# Design review: a minibinder against a eukaryotic CSD domain-containing protein

Target, a eukaryotic cold-shock domain (CSD) protein: MTERVKGTVKWFNTTKGFGFITPVVGGEDLFVHQSSLKSDGYRSLNDGDAVEFSIGFGNDGRTKAVEVTAPGVLH

Starting minibinder, 93 residues: SPEKIYVRIPKDNDAMLARFRGKDGRIYYERVDVSKFDPESQELFKDLVEMYREGEIAREELARLIRNNFPGVFRRLEEKYGVKFEVEVEVEQ

Folding the sequences together gives this model.
């Protein structure tokens, strides 16, 4: 069972397909790849978006955001 | 208390060329070969450096992102030389 964390998109580069999320509880910004976005068609994020995510691990002990969702999506 | 580690990044973004003072006071040089990283890590490193070269992120932010997203690199060097590092980056033009 994976704990959900809230955060804010610091920036997301749509051309490169990745960005970073600042957790609301603090700590280091977390890497997010577009492949980790749980969306019915959105494969991008906007700077400043509120998101929820789980903590995943990459190679070399790097932590990252996975299963990223954006509750409160605009019209 | 952390020692500065100066990470020079060559123009082709394929290495981190580290220079730092060891616990014994001597200056050491270590080459970290990015081409031996897993594909995701190689892509992240090259993209971060490219964003810096394009002016999308500042030097201080690049240093922070490299430190935090390649922690095994710095942990290995810290263990080998018995020091803790604060990362500074120099990107070759």
């Amino acid at each position: 069972m994976t704990e959900r964390v809230k955060g804010t998109v610091k920036w997301f580069n749509t051309t490169k397909g990745f960005g970073f999320i600042t957790p609301v509880v603090g700590g280091e910004d977390l890497f997010v790849h577009q492949s980790s976005l749980k969306s019915d068609g959105y494969r991008s994020l906007n700077d400043g978006d509120a998101v929820e995510f789980s903590i995943g691990f990459g190679n070399d002990g790097r932590t990252k955001a996975v299963e990223v969702t954006a509750p409160g999506v605009l019209h | 208390s952390p020692e500065k580690i100066y990470v020079r990044i060559p123009k082709d973004n394929d290495a981190m060329l580290a220079r730092f003072r060891g616990k014994d006071g001597r200056i050491y040089y270590e080459r970290v070969d990015v081409s031996k990283f897993d594909p995701e890590s190689q892509e992240l490193f090259k993209d971060l450096v490219e964003m810096y070269r394009e002016g999308e992120i500042a030097r201080e932010e690049l240093a922070r992102l490299i430190r935090n997203n390649f922690p095994g690199v710095f942990r290995r060097l810290e263990e080998k030389y018995g020091v803790k590092f604060e990362v500074e980056v120099e990107v070759e033009q």

## The site

The site lies mostly on the target's strands, where Trp11, Phe18, Phe20 and Phe31 form an aromatic face. Around it the target presents positive charges at Lys10, Lys16, Arg62 and Lys64, and acidic loop residues at Glu28, Asp29 and Asp60. The binder meets this surface mainly with helices 1 and 2, the loop between them and the start of helix 3.

All structures and effects on binding here are computed judgments of a modelled interface, not measurements. Each variant is built on and compared with the baseline, meaning the best design so far.

## Charged contacts around the aromatic face

Carrying glutamate 50 to alanine and valine 73 to methionine, the binder forms a complex predicted to be about as stable as the baseline. In helix 1, Ala50 gives up a salt bridge and only grazes target Lys16, while Met73 in helix 3 just reaches target Asp60. Either both effects are small or they cancel, and neither change is kept.

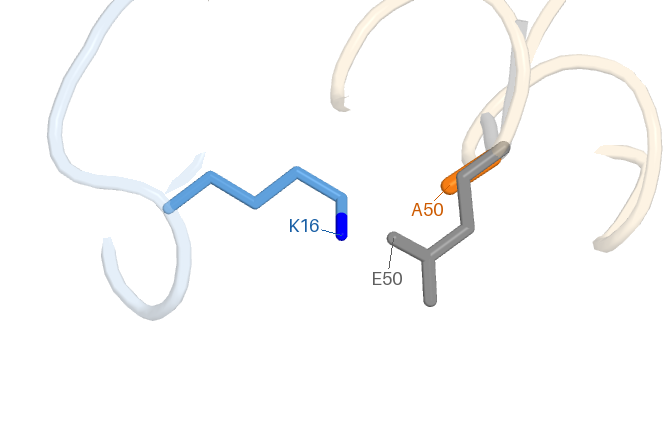
Glutamate 50 to alanine beside target Lys16, with the old side chain gray, the new one orange and target residues blue. Only one of the repeated predictions is pictured each time, with dashes for its possible hydrogen bonds; a bond that most other predictions lack is treated as absent in the text.

With glutamate 61 to tryptophan, the predicted interaction suffers badly. Binder Glu61, in helix 2, forms a salt bridge with target Lys10 while sitting near the like charge of target Asp29. The variant cannot be placed reliably on the target, perhaps because of the lost charge, the added bulk or both.

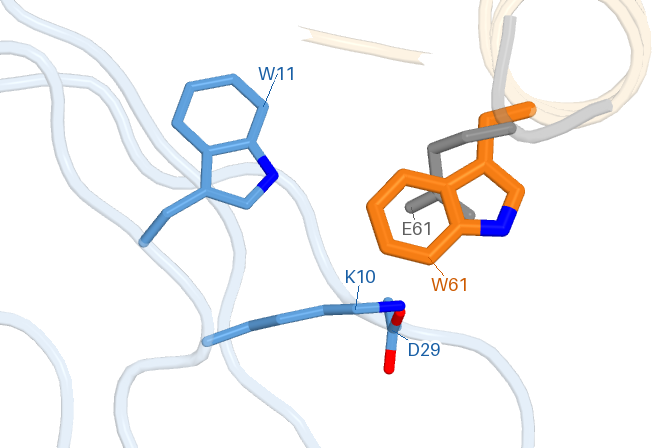
Glutamate 61 to tryptophan, with target Lys10, Trp11 and Asp29.

Predicted affinity after glutamate 61 to glutamine stands below that of the baseline, and again the binding geometry is uncertain. Glutamine keeps roughly the same size but drops the charge, which suggests that attraction to target Lys10 outweighs any repulsion from target Asp29. The binder keeps Glu61.

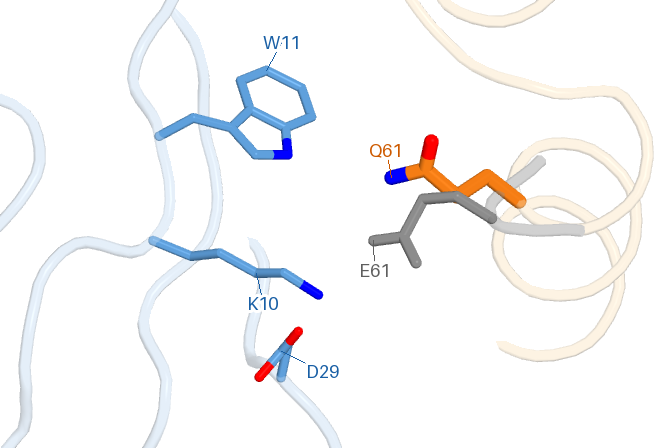
Glutamate 61 to glutamine, with target Lys10, Trp11 and Asp29.

Glutamate 40 to alanine with leucine 48 to glutamine is expected to leave the binder holding the target far less tightly. Both positions are in helix 1, where Glu40 pairs with target Arg62 and Lys64, and Leu48 rests on target Phe18. No dependable arrangement emerges for the variant, so the costs of removing a charge and a hydrophobic side chain cannot be separated. Both changes are dropped.

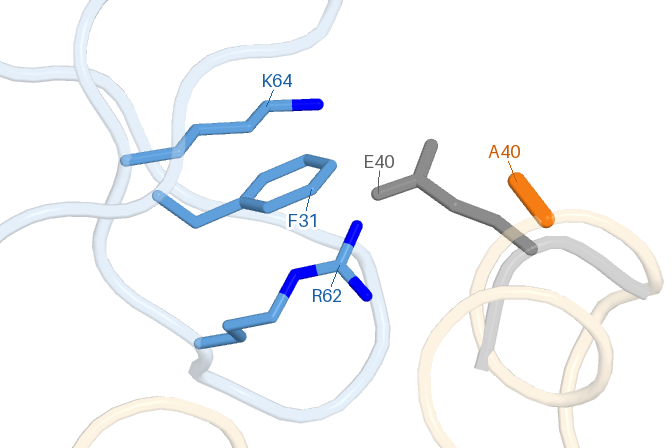
Glutamate 40 to alanine, with target Phe31, Arg62 and Lys64.

## The target's acidic loops and Arg62

For valine 73 to threonine, the computed outcome against the baseline is a gain. Binder Val73 has no lasting contact, whereas Thr73 hydrogen bonds to target Asp60 through both backbone and side chain, and binder Pro71 now also lies against that aspartate. Replacing a methyl group with a hydroxyl plausibly gives the carboxylate a donor with little change in shape. Thr73 enters the baseline.

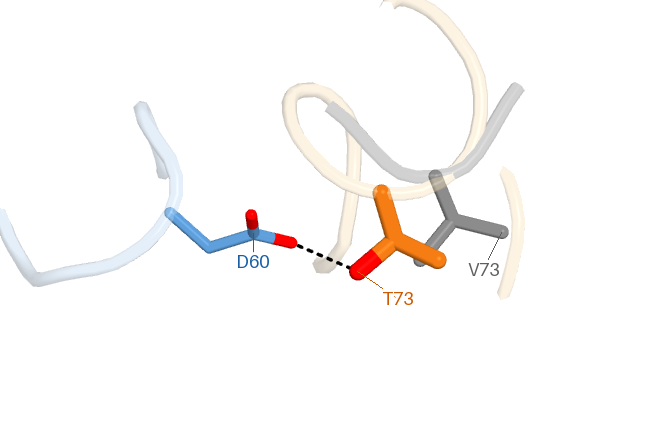
Valine 73 to threonine, with target Asp60.

Carrying asparagine 68 to aspartate, the modelled complex appears far less stable than the baseline. Binder Asn68, in helix 2, lies against target Glu28 and hydrogen bonds to it. Aspartate has nearly the same shape but replaces the amide donor with a negative charge, probably turning attraction into repulsion. Asn68 stays.

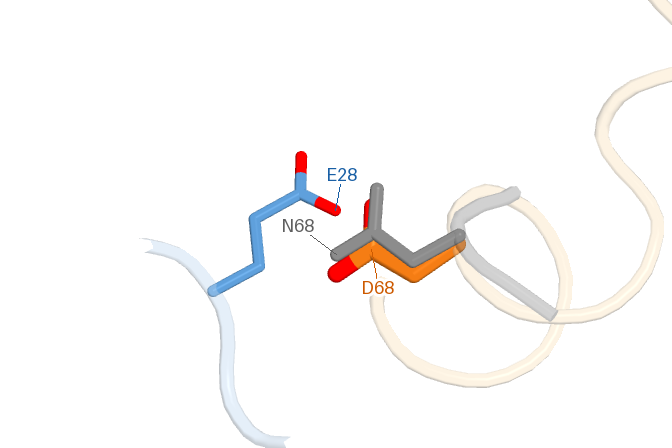
Asparagine 68 to aspartate, with target Glu28.

With glycine 72 to histidine, the predicted interaction is essentially unaffected. This helix 3 position keeps its main-chain hydrogen bond to the backbone of target Asp60, and the new ring touches target Asp60 and Gly61. Elsewhere, binder Glu61 comes close to the like-charged target Asp29. The added contact brings no clear net benefit, so glycine remains.

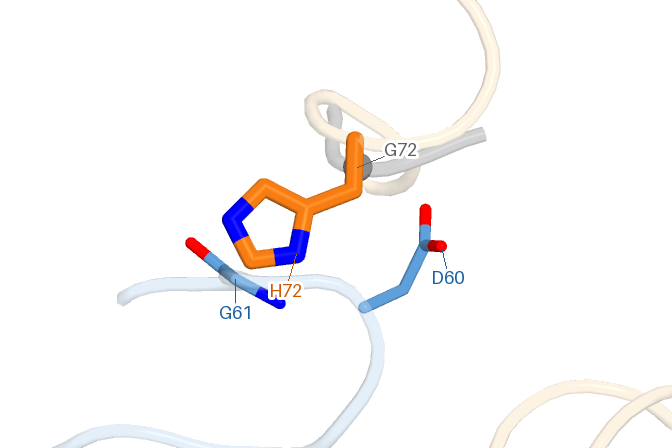
Glycine 72 to histidine, with target Asp60 and Gly61.

After serine 41 to glutamine and phenylalanine 70 to asparagine, computed affinity stands far below the baseline. Binder Ser41 in helix 1 hydrogen bonds to target Arg62, while the binder's loop residue Phe70 only brushes target Asp60 and Arg62. The variant has no trustworthy placement and is set aside. Glutamine may be too long here, or the phenyl ring may support the binder's own fold.

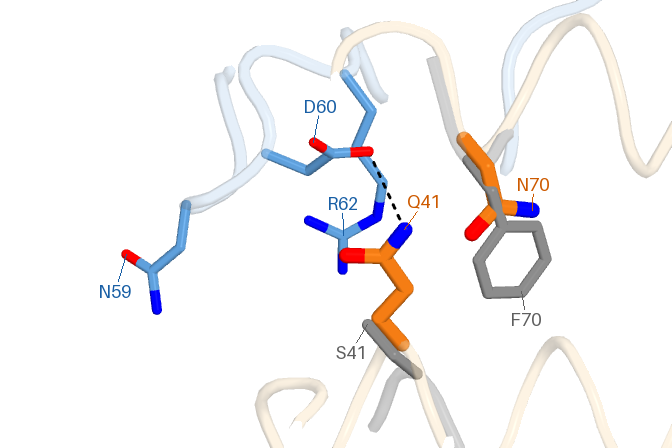
Serine 41 to glutamine and phenylalanine 70 to asparagine, with target Asn59, Asp60 and Arg62.

Threonine 73 to asparagine is predicted to leave the binder less tightly bound. Asn73 makes the same kinds of hydrogen bond to target Asp60, and binder Gly72 picks up a backbone hydrogen bond to that residue. These contacts do not explain the loss, and threonine is retained.

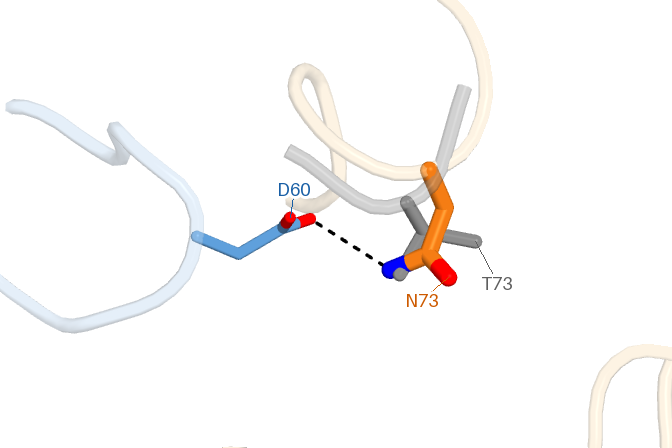
Threonine 73 to asparagine, with target Asp60.

## Helix 1 and its surroundings

The predicted outcome for aspartate 47 to asparagine with glutamate 54 to aspartate is a gain over the baseline. Binder Asn47 still lies against target Lys16 and Phe18 but no longer forms a salt bridge to the lysine. Position 54, further along helix 1, has no persistent contact before or after. A neutral amide may sit more comfortably beside an aromatic ring, though neither change is tested alone. Both are carried forward.

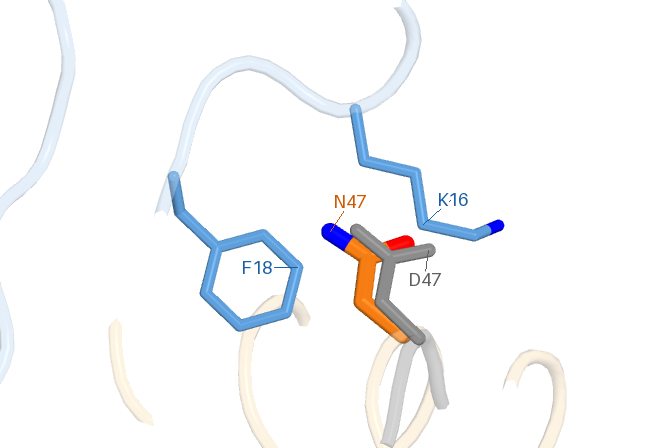
Aspartate 47 to asparagine, with target Lys16 and Phe18.

With methionine 51 to glycine and glutamate 56 to aspartate, the modelled complex appears much less stable than the baseline. Binder Met51 touches target Trp11, Lys16 and Phe18, and Glu56 in the following loop hydrogen bonds to target Asn13. Neither replacement holds a contact, and binder Glu40 loses touch with target Phe31. Lost packing, shorter reach and glycine's tendency to loosen a helix could all contribute. The pair is discarded.

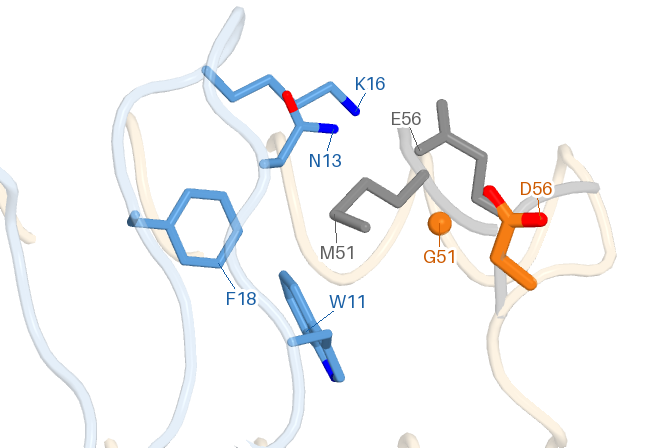
Methionine 51 to glycine and glutamate 56 to aspartate, with target Trp11, Asn13, Lys16 and Phe18.

With glutamate 40 to isoleucine and asparagine 47 to isoleucine, the computed interaction suffers. Binder Ile40 touches target Phe31 and His33 but cannot form the salt bridges to target Arg62 and Lys64, while Ile47 keeps the same partners as asparagine. Contacts shift along the helix: binder Glu43 takes up target Lys16 and Phe18, for example, as binder Leu48 leaves Phe18. The added hydrophobic surface seems not to repay what is lost, and the baseline stands.

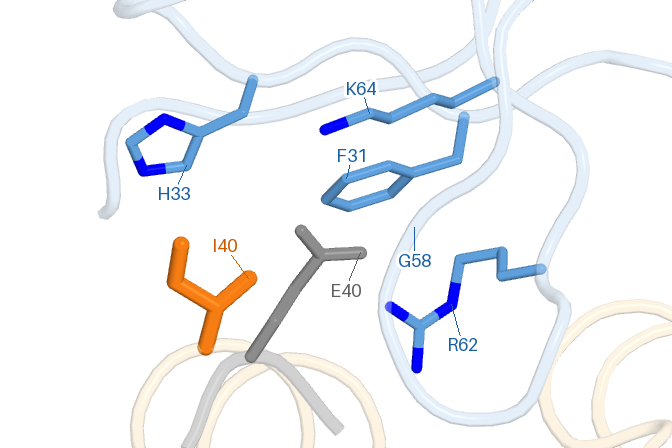
Glutamate 40 to isoleucine, with target Phe31, His33, Arg62 and Lys64.

Expected affinity after glutamate 43 to lysine and threonine 73 to valine stands far below the baseline, with no reliable bound arrangement. Binder Glu43 only skims target His33, but a lysine there might be repelled by the target's basic residues. Valine removes the hydroxyl that binder Thr73 offers target Asp60, reversing an earlier gain and probably explaining part of the loss. Neither change is adopted.

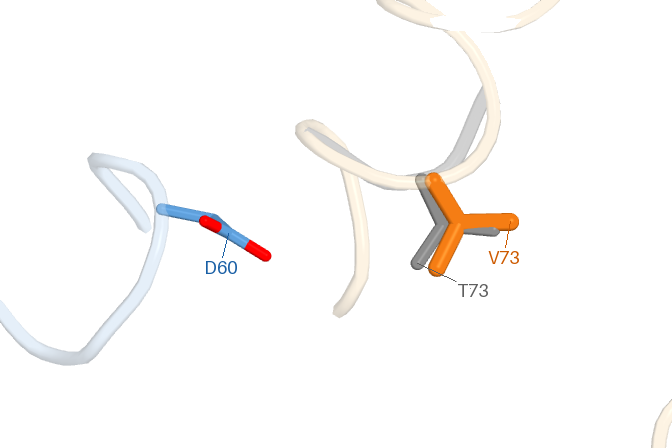
Threonine 73 to valine, with target Asp60.

Proline 39 to glutamate with methionine 51 to serine is predicted to leave the binder more tightly bound. Position 39 makes no lasting contact either way, and Ser51 loses target Trp11 and only grazes target Lys16 and Phe18. Its binder neighbours take over: Ile57 settles on Trp11, and Asp54 and Glu56 replace Glu50 as salt-bridge partners of Lys16. The smaller side chain may make room for this, or removing proline may alter the start of helix 1. Both changes join the baseline.

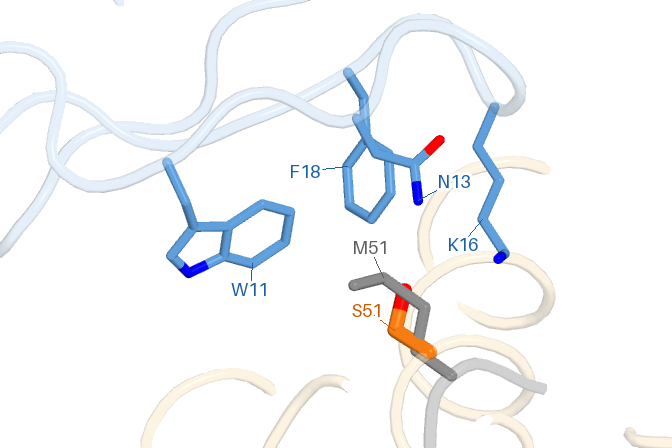
Methionine 51 to serine, with target Trp11, Asn13, Lys16 and Phe18.

## Hydrophobic positions on and behind the binding face

For isoleucine 57 to leucine, the computed outcome against the baseline is a wash. Either side chain in this binder loop rests on target Trp11, although the variant loses a hydrogen bond from binder Glu61 to that tryptophan. The broad indole ring seems to accept both shapes. Ile57 stays.

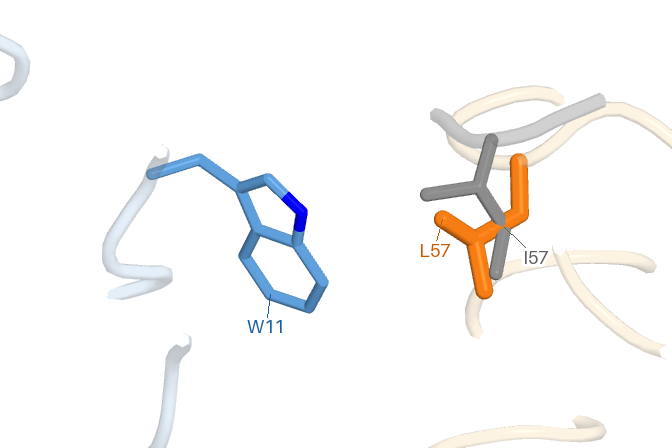
Isoleucine 57 to leucine, with target Trp11.

Carrying phenylalanine 74 to leucine and valine 89 to leucine, the predicted complex appears less stable than the baseline. Neither position, in binder helix 3 and strand 4 respectively, holds a target contact before or after. Binder Glu40 trades its contact with target Phe31 for a hydrogen bond to the backbone of target Asn59. An indirect effect through the binder's own packing is possible, and both changes are left out.

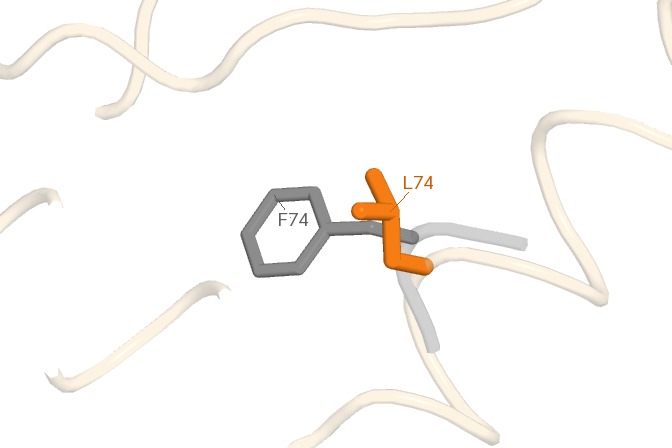
Phenylalanine 74 to leucine, with no target residue near enough to draw.

With leucine 44 to valine, the modelled interaction suffers heavily. From helix 1, Leu44 spans target Phe18, Phe31 and Arg62, whereas valine reaches only Phe31. Binder Ser41 also loses its hydrogen bond to target Arg62, and binder Leu48 comes off target Phe18. Leucine's longer reach seems to seat this stretch of helix, so hydrophobicity alone is probably not enough. Leu44 remains.

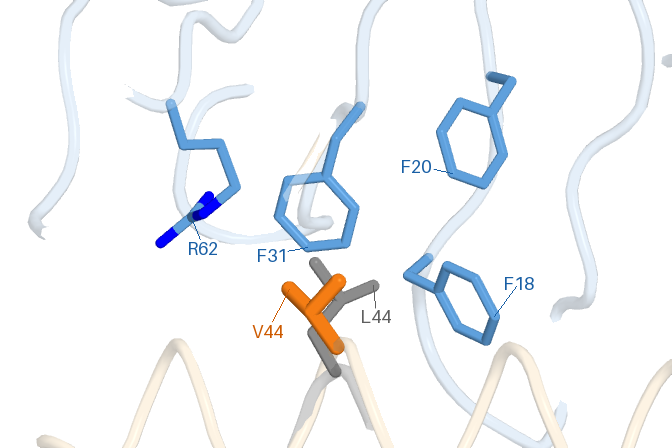
Leucine 44 to valine, with target Phe18, Phe20, Phe31 and Arg62.

After glutamate 43 to lysine and leucine 65 to asparagine, predicted affinity stands far below the baseline. Binder Leu65 in helix 2 covers target Phe20, while binder Glu43 has only a glancing contact with target His33. The variant's position on the target is unresolved, and it is not kept. A polar amide is probably a poor partner for the phenyl ring, but the charge reversal, never tested alone, may share responsibility.

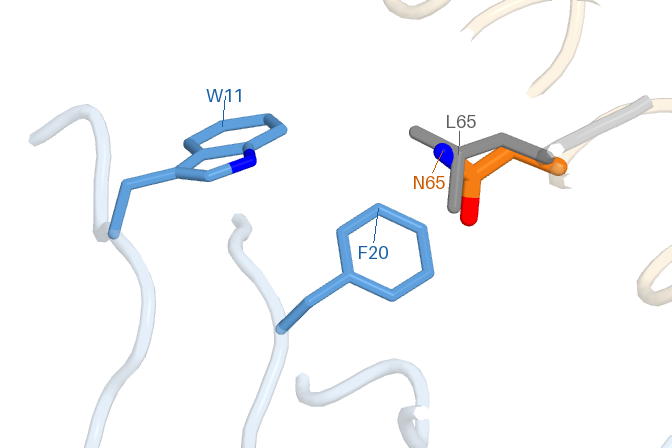
Leucine 65 to asparagine, with target Trp11 and Phe20.

## The interface as a whole

The best design overall: SPEKIYVRIPKDNDAMLARFRGKDGRIYYERVDVSKFDEESQELFKNLVESYRDGEIAREELARLIRNNFPGTFRRLEEKYGVKFEVEVEVEQ

It carries proline 39 to glutamate, aspartate 47 to asparagine, methionine 51 to serine, glutamate 54 to aspartate and valine 73 to threonine. It is predicted to bind far better than the starting design, and its interface is modelled with confidence.

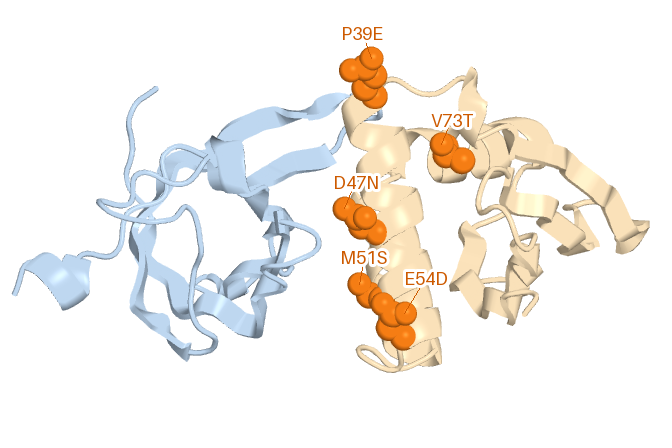
The final complex, with the target pale blue, the binder pale orange and side chains that differ from the start as orange spheres.

The predictions favor aliphatic side chains over the target's aromatic face: binder Leu44 on Phe18 and Phe31, Leu48 on Phe18 and Phe20, Leu65 on Phe20, and isoleucine or leucine at 57 on Trp11. The evidence for a specific side chain is clearest at 44, since 48 and 65 are changed only alongside other positions.

Around that face, they favor complementary charges and hydrogen bonds. Binder Glu61 pairs with target Lys10, binder Glu40 with target Arg62 and Lys64, and binder Asp54 and Glu56 with target Lys16. Binder Ser41 and Asn69 also engage target Arg62. Neutral donors suit two of the target's loop acids, with binder Asn68 facing Glu28 and binder Thr73 facing Asp60, where threonine outperforms both valine and asparagine. Binder Asn47 and Ser51 are favored too, each as half of a paired change.

The predictions argue against shortening binder Leu44, removing the charge at 61 or placing an acid at 68. Paired changes add less direct warnings against losing the acid at 40, placing lysine at 43 or glycine at 51, and making 48 or 65 polar. Extra contact alone does not ensure better predicted binding; the favored side chains match the part of the target they face in both reach and chemistry.